The target is a DUF3168 domain-containing protein from Edwardsiella.

Target sequence: MIELAIKTSLERITGMAVYPLLLPPDVMTGITYQRISDPAIETGLVRTRLVEGRFQVTFYVVDMFTRLVTMDRDVWSVWQGIVHSSLEGYDVQFIERAGLQDGQEILNNGSIVYSRRRDYLITFSE

Starting binder sequence: GESSKLEIIKIIYQELAKALGISSDDGKELEELIKKANTVDDFEDVFERIIFFFDKTQFKAFKKLLKKL

Computed backbone of the complex, before any changes:
Amino acid sequence: MIELAIKTSLERITGMAVYPLLLPPDVMTGITYQRISDPAIETGLVRTRLVEGRFQVTFYVVDMFTRLVTMDRDVWSVWQGIVHSSLEGYDVQFIERAGLQDGQEILNNGSIVYSRRRDYLITFSE
Amino acid sequence: GESSKLEIIKIIYQELAKALGISSDDGKELEELIKKANTVDDFEDVFERIIFFFDKTQFKAFKKLLKKL
């Protein structure tokens, strides 16, 4: 599945721990990924195995908001160059960056968990 | 019908292959693939091959064209 390639790439680019769906209990920093949708590319009578998968990547840091900005830029600097190429051994045609949503949560000890959710549209074969 | 739409799609593929400049080995392979194409499976194979010549903008335009046919 392309999710393993996404996880590996995010780990390699950011140095952060990367988890499916949710951070583990009591983990406040890391990255999560989730497949939101994967509609088939509509080409009329021409058939294709290509889908446009929407993947949601959320970065979490404690107190260091600028780290979110850096990680978001670092990931895109690598992924925007993937055209008819390989994402960690998985063939990908295009990656588009979409959606941006920042958030924060104040912990009981006064620290702030910042989050940045970024959507990516990845065109690949299923 | 479907058959006439597939004939239109084949002509479009032929014109795109011509425009891409077929002097490369990849272009020649694509041209032969289009020439032999007759079935829905053949046109799927052409699609999977021709998109390697497109940037994202060209890909989006091509999808729109195919969807309208």

All structures and binding effects here are computed predictions, with nothing measured by experiment.

## Trial 1: F59M

Q: Binder F59, on helix 4, rests against target L50 and F94. What does the substitution F59M do?

A: Predicted affinity decreases sharply, and the starting binder remains the working design. The variant has no reliable placement on the target. A flexible methionine probably cannot replace the broad ring on this hydrophobic patch.

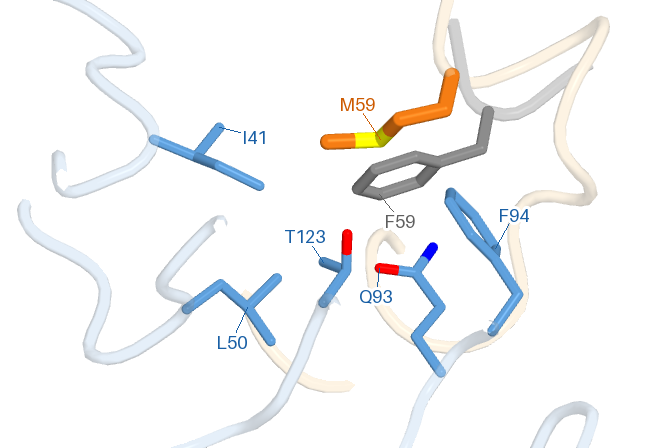
F59M near target I41, L50, Q93, F94 and T123, with the old side chain gray, the new one orange and target residues blue. Throughout, dashed lines are the polar contacts of just the one model drawn; the description keeps to bonds found in a majority of the models.

## Trial 2: F52L, F59L, L66N

Q: Binder F52 touches target H84, F59 meets target L50 and F94, and L66 meets target T43 and V46. What follows from F52L, F59L and L66N together?

A: There is a large decrease in predicted affinity, so none is kept. The bound arrangement becomes uncertain. All three shed hydrophobic surface, a plausible cause, but their effects cannot be separated.

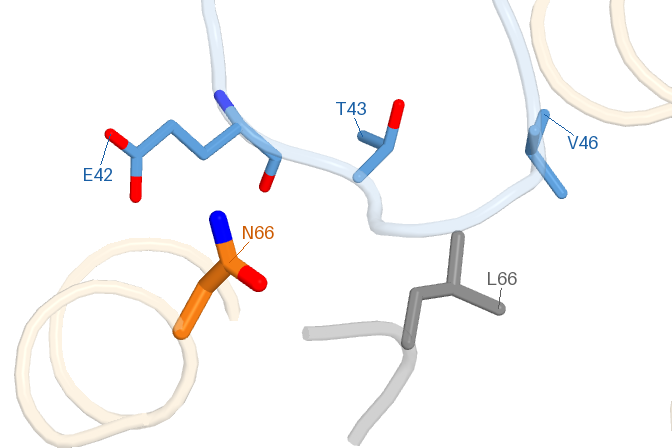
L66N, overlaid on the earlier design's pose, with target E42, T43 and V46.

## Trial 3: E44Q

Q: On helix 3, binder E44 lies against target R47 and T48, forming a salt bridge with the arginine. How does E44Q fare?

A: Predicted affinity decreases steeply, and E44 stays. No dependable complex emerges. Glutamine is similar in size but neutral, suggesting that negative charge matters beside target R47.

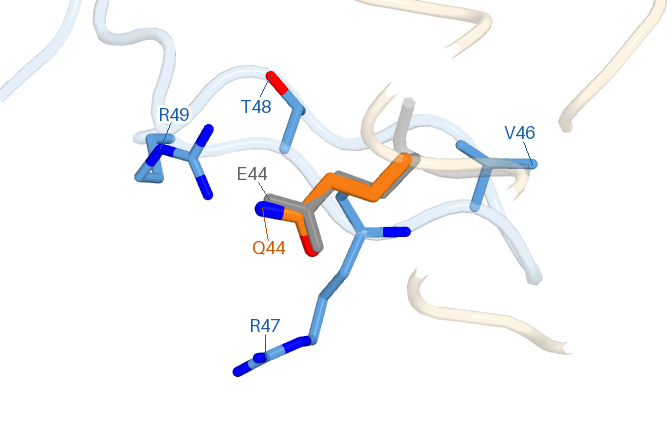
E44Q with target V46, R47, T48 and R49.

## Trial 4: F52R

Q: The ring of binder F52, on helix 3, leans on target H84. What happens with F52R?

A: Predicted affinity increases, and F52R enters the working design. Arginine still lies against target H84, hydrogen-bonds to its backbone and forms a salt bridge with target D91. The long side chain likely preserves packing while its charged tip reaches polar partners.

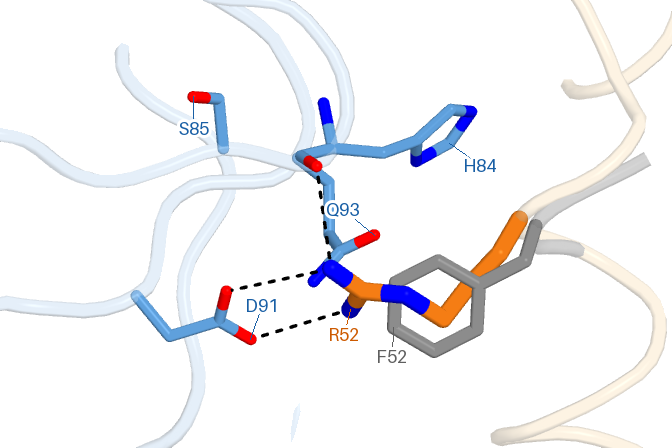
F52R with target H84, S85, D91 and Q93.

## Trial 5: E48V, I51A, L66Y

Q: Binder E48 hydrogen-bonds to target T48, I51 touches target Q93 and makes a backbone hydrogen bond to target H84, and L66 contacts target T43 and V46. What about E48V, I51A and L66Y?

A: Predicted affinity decreases greatly, and all three are dropped. The binder's position becomes unclear. A lost hydrogen bond, reduced packing or a crowded tyrosine could each contribute.

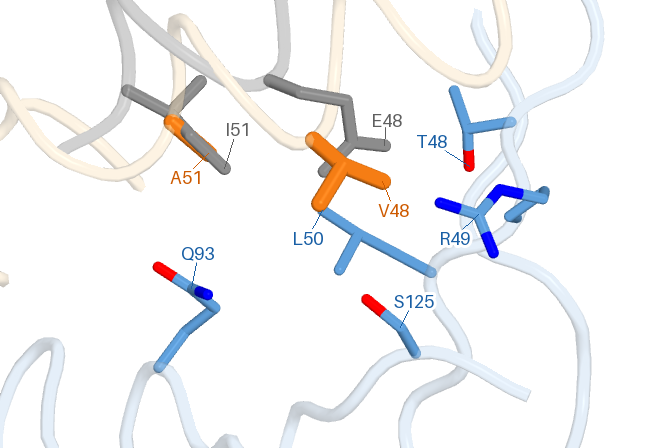
I51A and E48V with target T48, R49, L50, Q93 and S125.

## Trial 6: E48F, R52K, K56Y

Q: Binder E48 bonds to target T48, and R52 engages target H84 and D91. Binder K56 touches target F94 and forms salt bridges with target E52 and E96. What do E48F, R52K and K56Y bring?

A: Predicted affinity decreases, leaving the working design unchanged. The phenylalanine meets target T48 and L50, while the tyrosine hydrogen-bonds to target E52 and touches F94 and E96. The lysine keeps only packing against target H84, and binder D41 and E44 lose their salt bridges to target R47. Lost charge pairs may outweigh the gains.

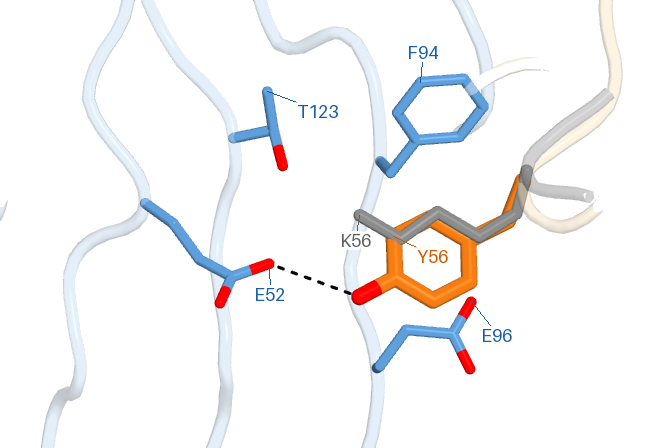
K56Y with target E52, F94, E96 and T123.

## Trial 7: F43M

Q: Binder F43, on helix 3, only grazes target V46. What is the effect of F43M?

A: Predicted affinity decreases sharply, so F43 remains. Methionine also grazes target V46. Binder E48 and I51 gain packing, but losses include the E44 salt bridge and F47's contact with target V46. The ring may support the binder's own fold.

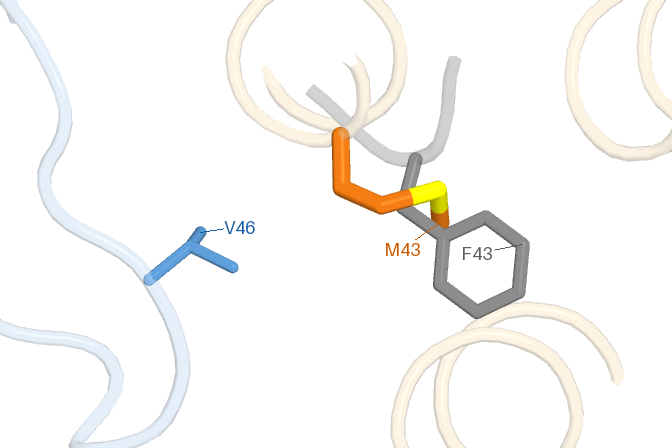
F43M with target V46.

## Trial 8: K5V

Q: On helix 1, binder K5 lies along target L45. Where does K5V lead?

A: It brings a large decrease in predicted affinity and is discarded. Valine makes no lasting target contact, and amid other shifts binder E2 also leaves target L45. The short, branched side chain probably lacks reach and suits a helix less well.

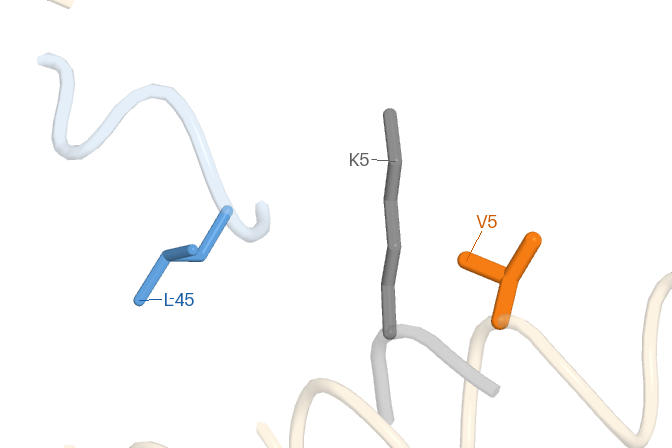
K5V with target L45.

## Trial 9: R52Y

Q: Binder R52 packs against and hydrogen-bonds to target H84, and pairs with target D91. How does R52Y compare?

A: Predicted affinity decreases, and arginine stays. Tyrosine touches target H84 and hydrogen-bonds to target Q93, which apparently does not repay the lost salt bridge and bond to the target backbone.

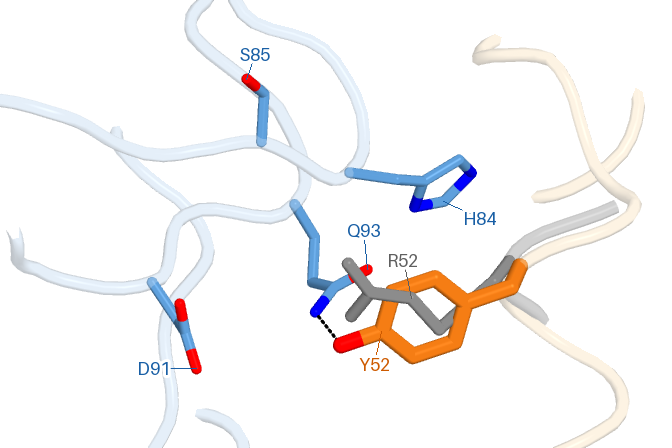
R52Y with target H84, S85, D91 and Q93.

## Trial 10: R52G

Q: Starting again from binder R52 against target H84 and D91, what does R52G do?

A: Predicted affinity decreases steeply, and glycine is rejected. The variant cannot be placed with confidence. Removing the side chain likely costs both packing and polar bonds, and may loosen helix 3.

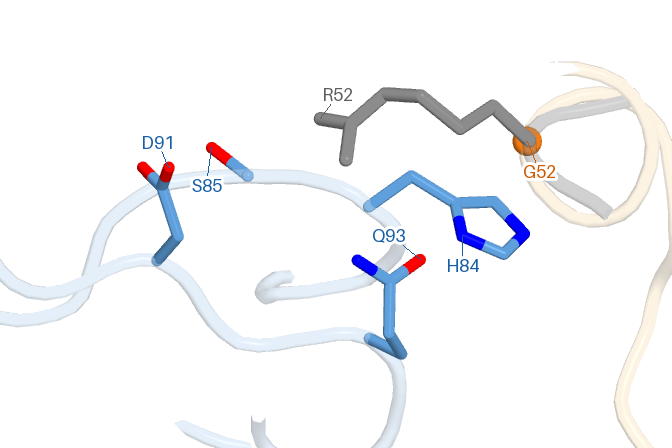
R52G with target H84, S85, D91 and Q93.

## Trial 11: F54M

Q: Binder F54, in a loop, makes a backbone hydrogen bond to target H84. What comes of F54M?

A: Predicted affinity increases, and M54 joins R52 in the working design. The same backbone bond persists, so the contacts do not explain the gain.

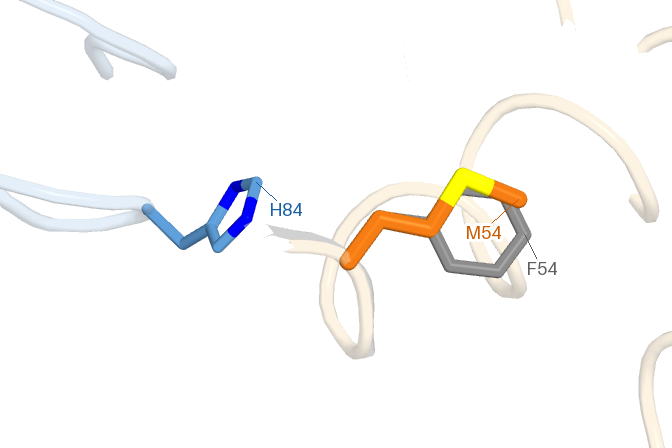
F54M with target H84.

## Trial 12: F43L, R52F, K63L

Q: Binder F43 brushes target V46, R52 engages target H84 and D91, and K63 rests on target I41. How do F43L, R52F and K63L fare together?

A: Predicted affinity decreases greatly, and none carries forward. Both leucines retain the earlier contacts. Phenylalanine keeps packing and a backbone hydrogen bond with target H84, but the salt bridge to target D91 disappears, as does binder E44's to target R47. These losses may contribute, though no single substitution is isolated.

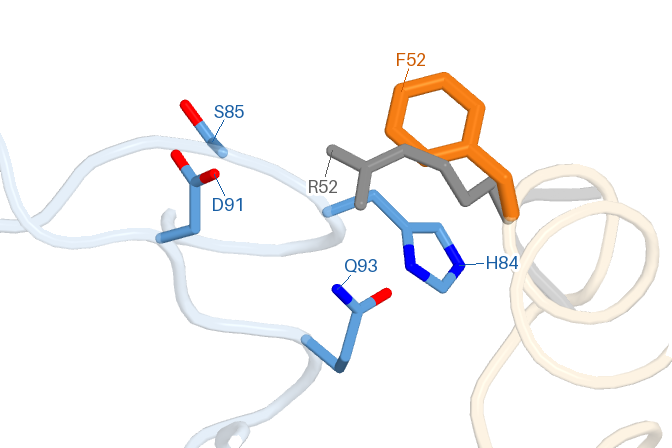
R52F with target H84, S85, D91 and Q93.

## Trial 13: I9F

Q: Binder I9, on helix 1, sits against target V46. What does I9F change?

A: Predicted affinity decreases sharply, so I9 is retained. The ring instead meets target T43, G44 and L45. Other contacts form nearby, but binder V40 and D41 lose their packing and salt bridge with target R47. The added bulk probably shifts the binder along this loop.

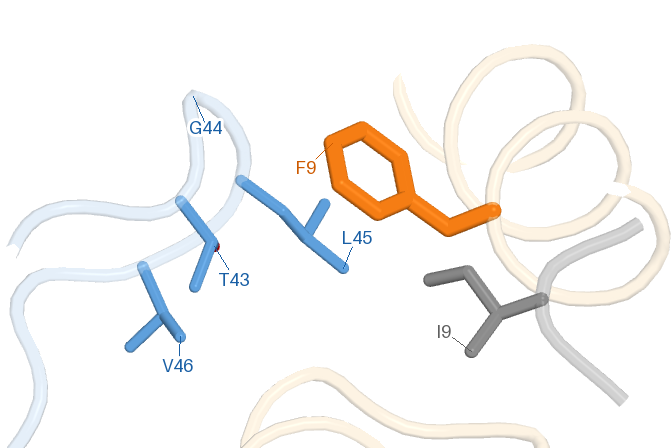
I9F with target T43, G44, L45 and V46.

## Trial 14: K28R, K56L, L69V

Q: Binder K56, on helix 4, touches target F94 and forms a salt bridge with target E96. Binder K28, on helix 2, and the terminal L69 have no stable target contacts. What about K28R, K56L and L69V?

A: Predicted affinity increases, and the working design takes all three. Binder R28 and V69 remain unengaged, while L56 lies against target F94 and E96. Binder L6 gains contact with target L45, F59 reaches target T123, and R52 hydrogen-bonds to target Q93. Leucine may suit its aromatic neighbor, but its share of the gain is unknown.

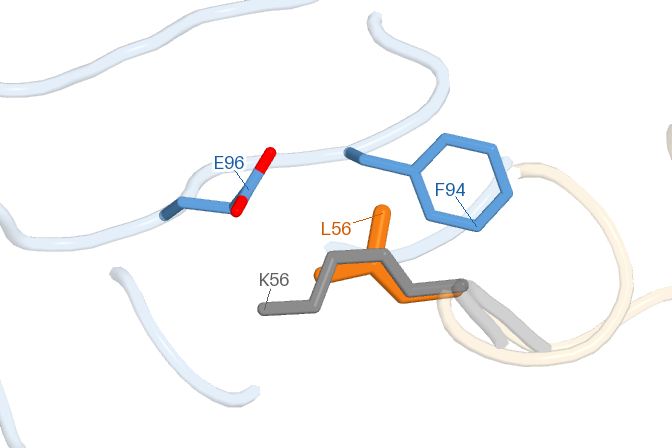
K56L with target F94 and E96.

## Trial 15: Y13R

Q: Binder Y13, on helix 1, makes only glancing contact with target V46. What follows from Y13R?

A: A large decrease in predicted affinity keeps Y13 in place. Arginine finds no steady partner. Despite gains elsewhere, binder L6, I9 and V40 lose contact with target L45, V46 and R47, respectively. Tyrosine may help position the helices around that loop.

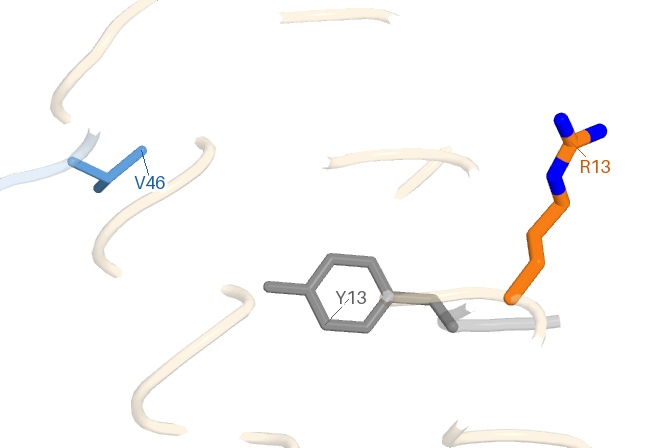
Y13R with target V46.

## Trial 16: I9F

Q: In the current working design, binder I9 touches both target L45 and V46. How does I9F behave here?

A: Predicted affinity again decreases steeply, and isoleucine stays. The ring meets target T43, G44 and L45, while binder V40, D41 and E44 lose interactions with target R47. The repeat supports the idea that phenylalanine is too bulky here.

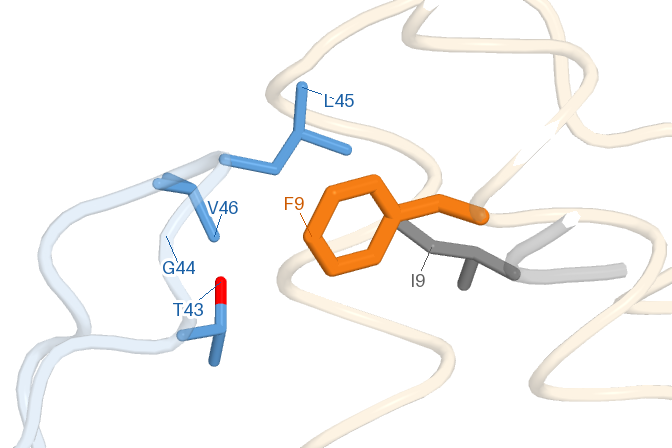
I9F beside target T43, G44, L45 and V46.

## Trial 17: D55T

Q: Binder D55, in a loop, just brushes target F94. What does D55T do?

A: Predicted affinity decreases greatly, and D55 is kept. Threonine also brushes target F94, but binder R52 loses its bond to target Q93, and F59 leaves target L50 and T123. Aspartate may shape the turn into helix 4.

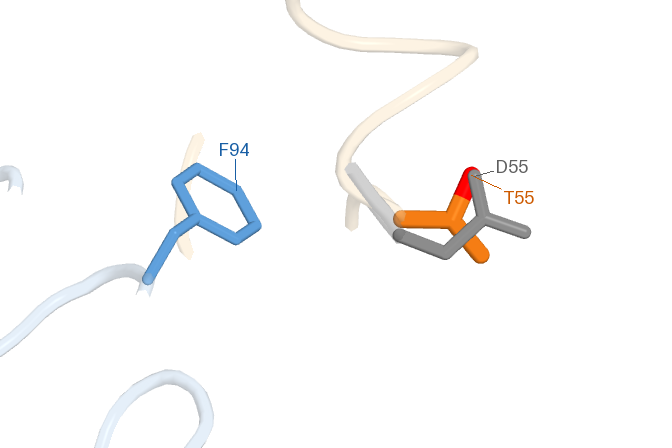
D55T with target F94.

## The final design

The best design comes from trial 14 and carries K28R, F52R, F54M, K56L and L69V. Its predicted affinity is far above the starting binder's, and its interface is modelled with confidence.

Final sequence: GESSKLEIIKIIYQELAKALGISSDDGRELEELIKKANTVDDFEDVFERIIRFMDLTQFKAFKKLLKKV

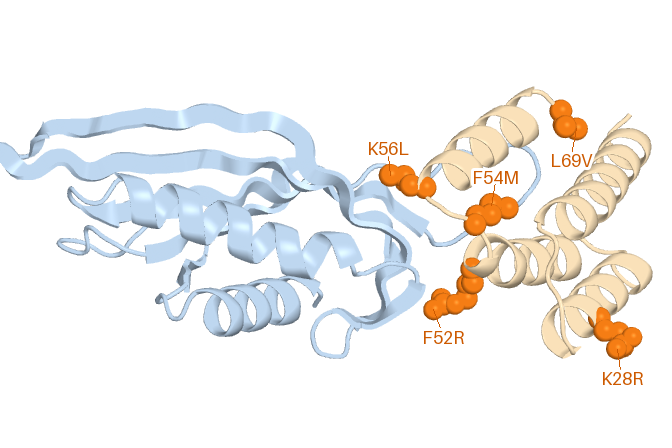
The final complex, with the target pale blue, the binder pale orange and side chains that differ from the start as orange spheres.

## What this target wants

Along the target's loop from I41 to R49, the predictions favor hydrophobic packing bordered by complementary charges. Binder K5, L6, I9, F47 and L66 cover target T43, L45 and V46, with long lysine preferred to valine at position 5 and isoleucine to phenylalanine at 9. Acidic binder D41 and E44 face target R47, E48 pairs with target R49, and K67 with target E42.

On the target's strands, they favor aromatic binder F59 against target L50 and F94, and arginine at binder position 52 to reach target H84, D91 and Q93. Binder I51 and M54 add backbone hydrogen bonds to target H84. Binder L56 fits beside target F94, though it is supported only in combination.

The predictions argue against neutralizing binder E44, replacing R52 or removing the F59 ring. They also favor keeping binder Y13, F43 and D55, which hardly meet the target but may hold the contacting residues in place.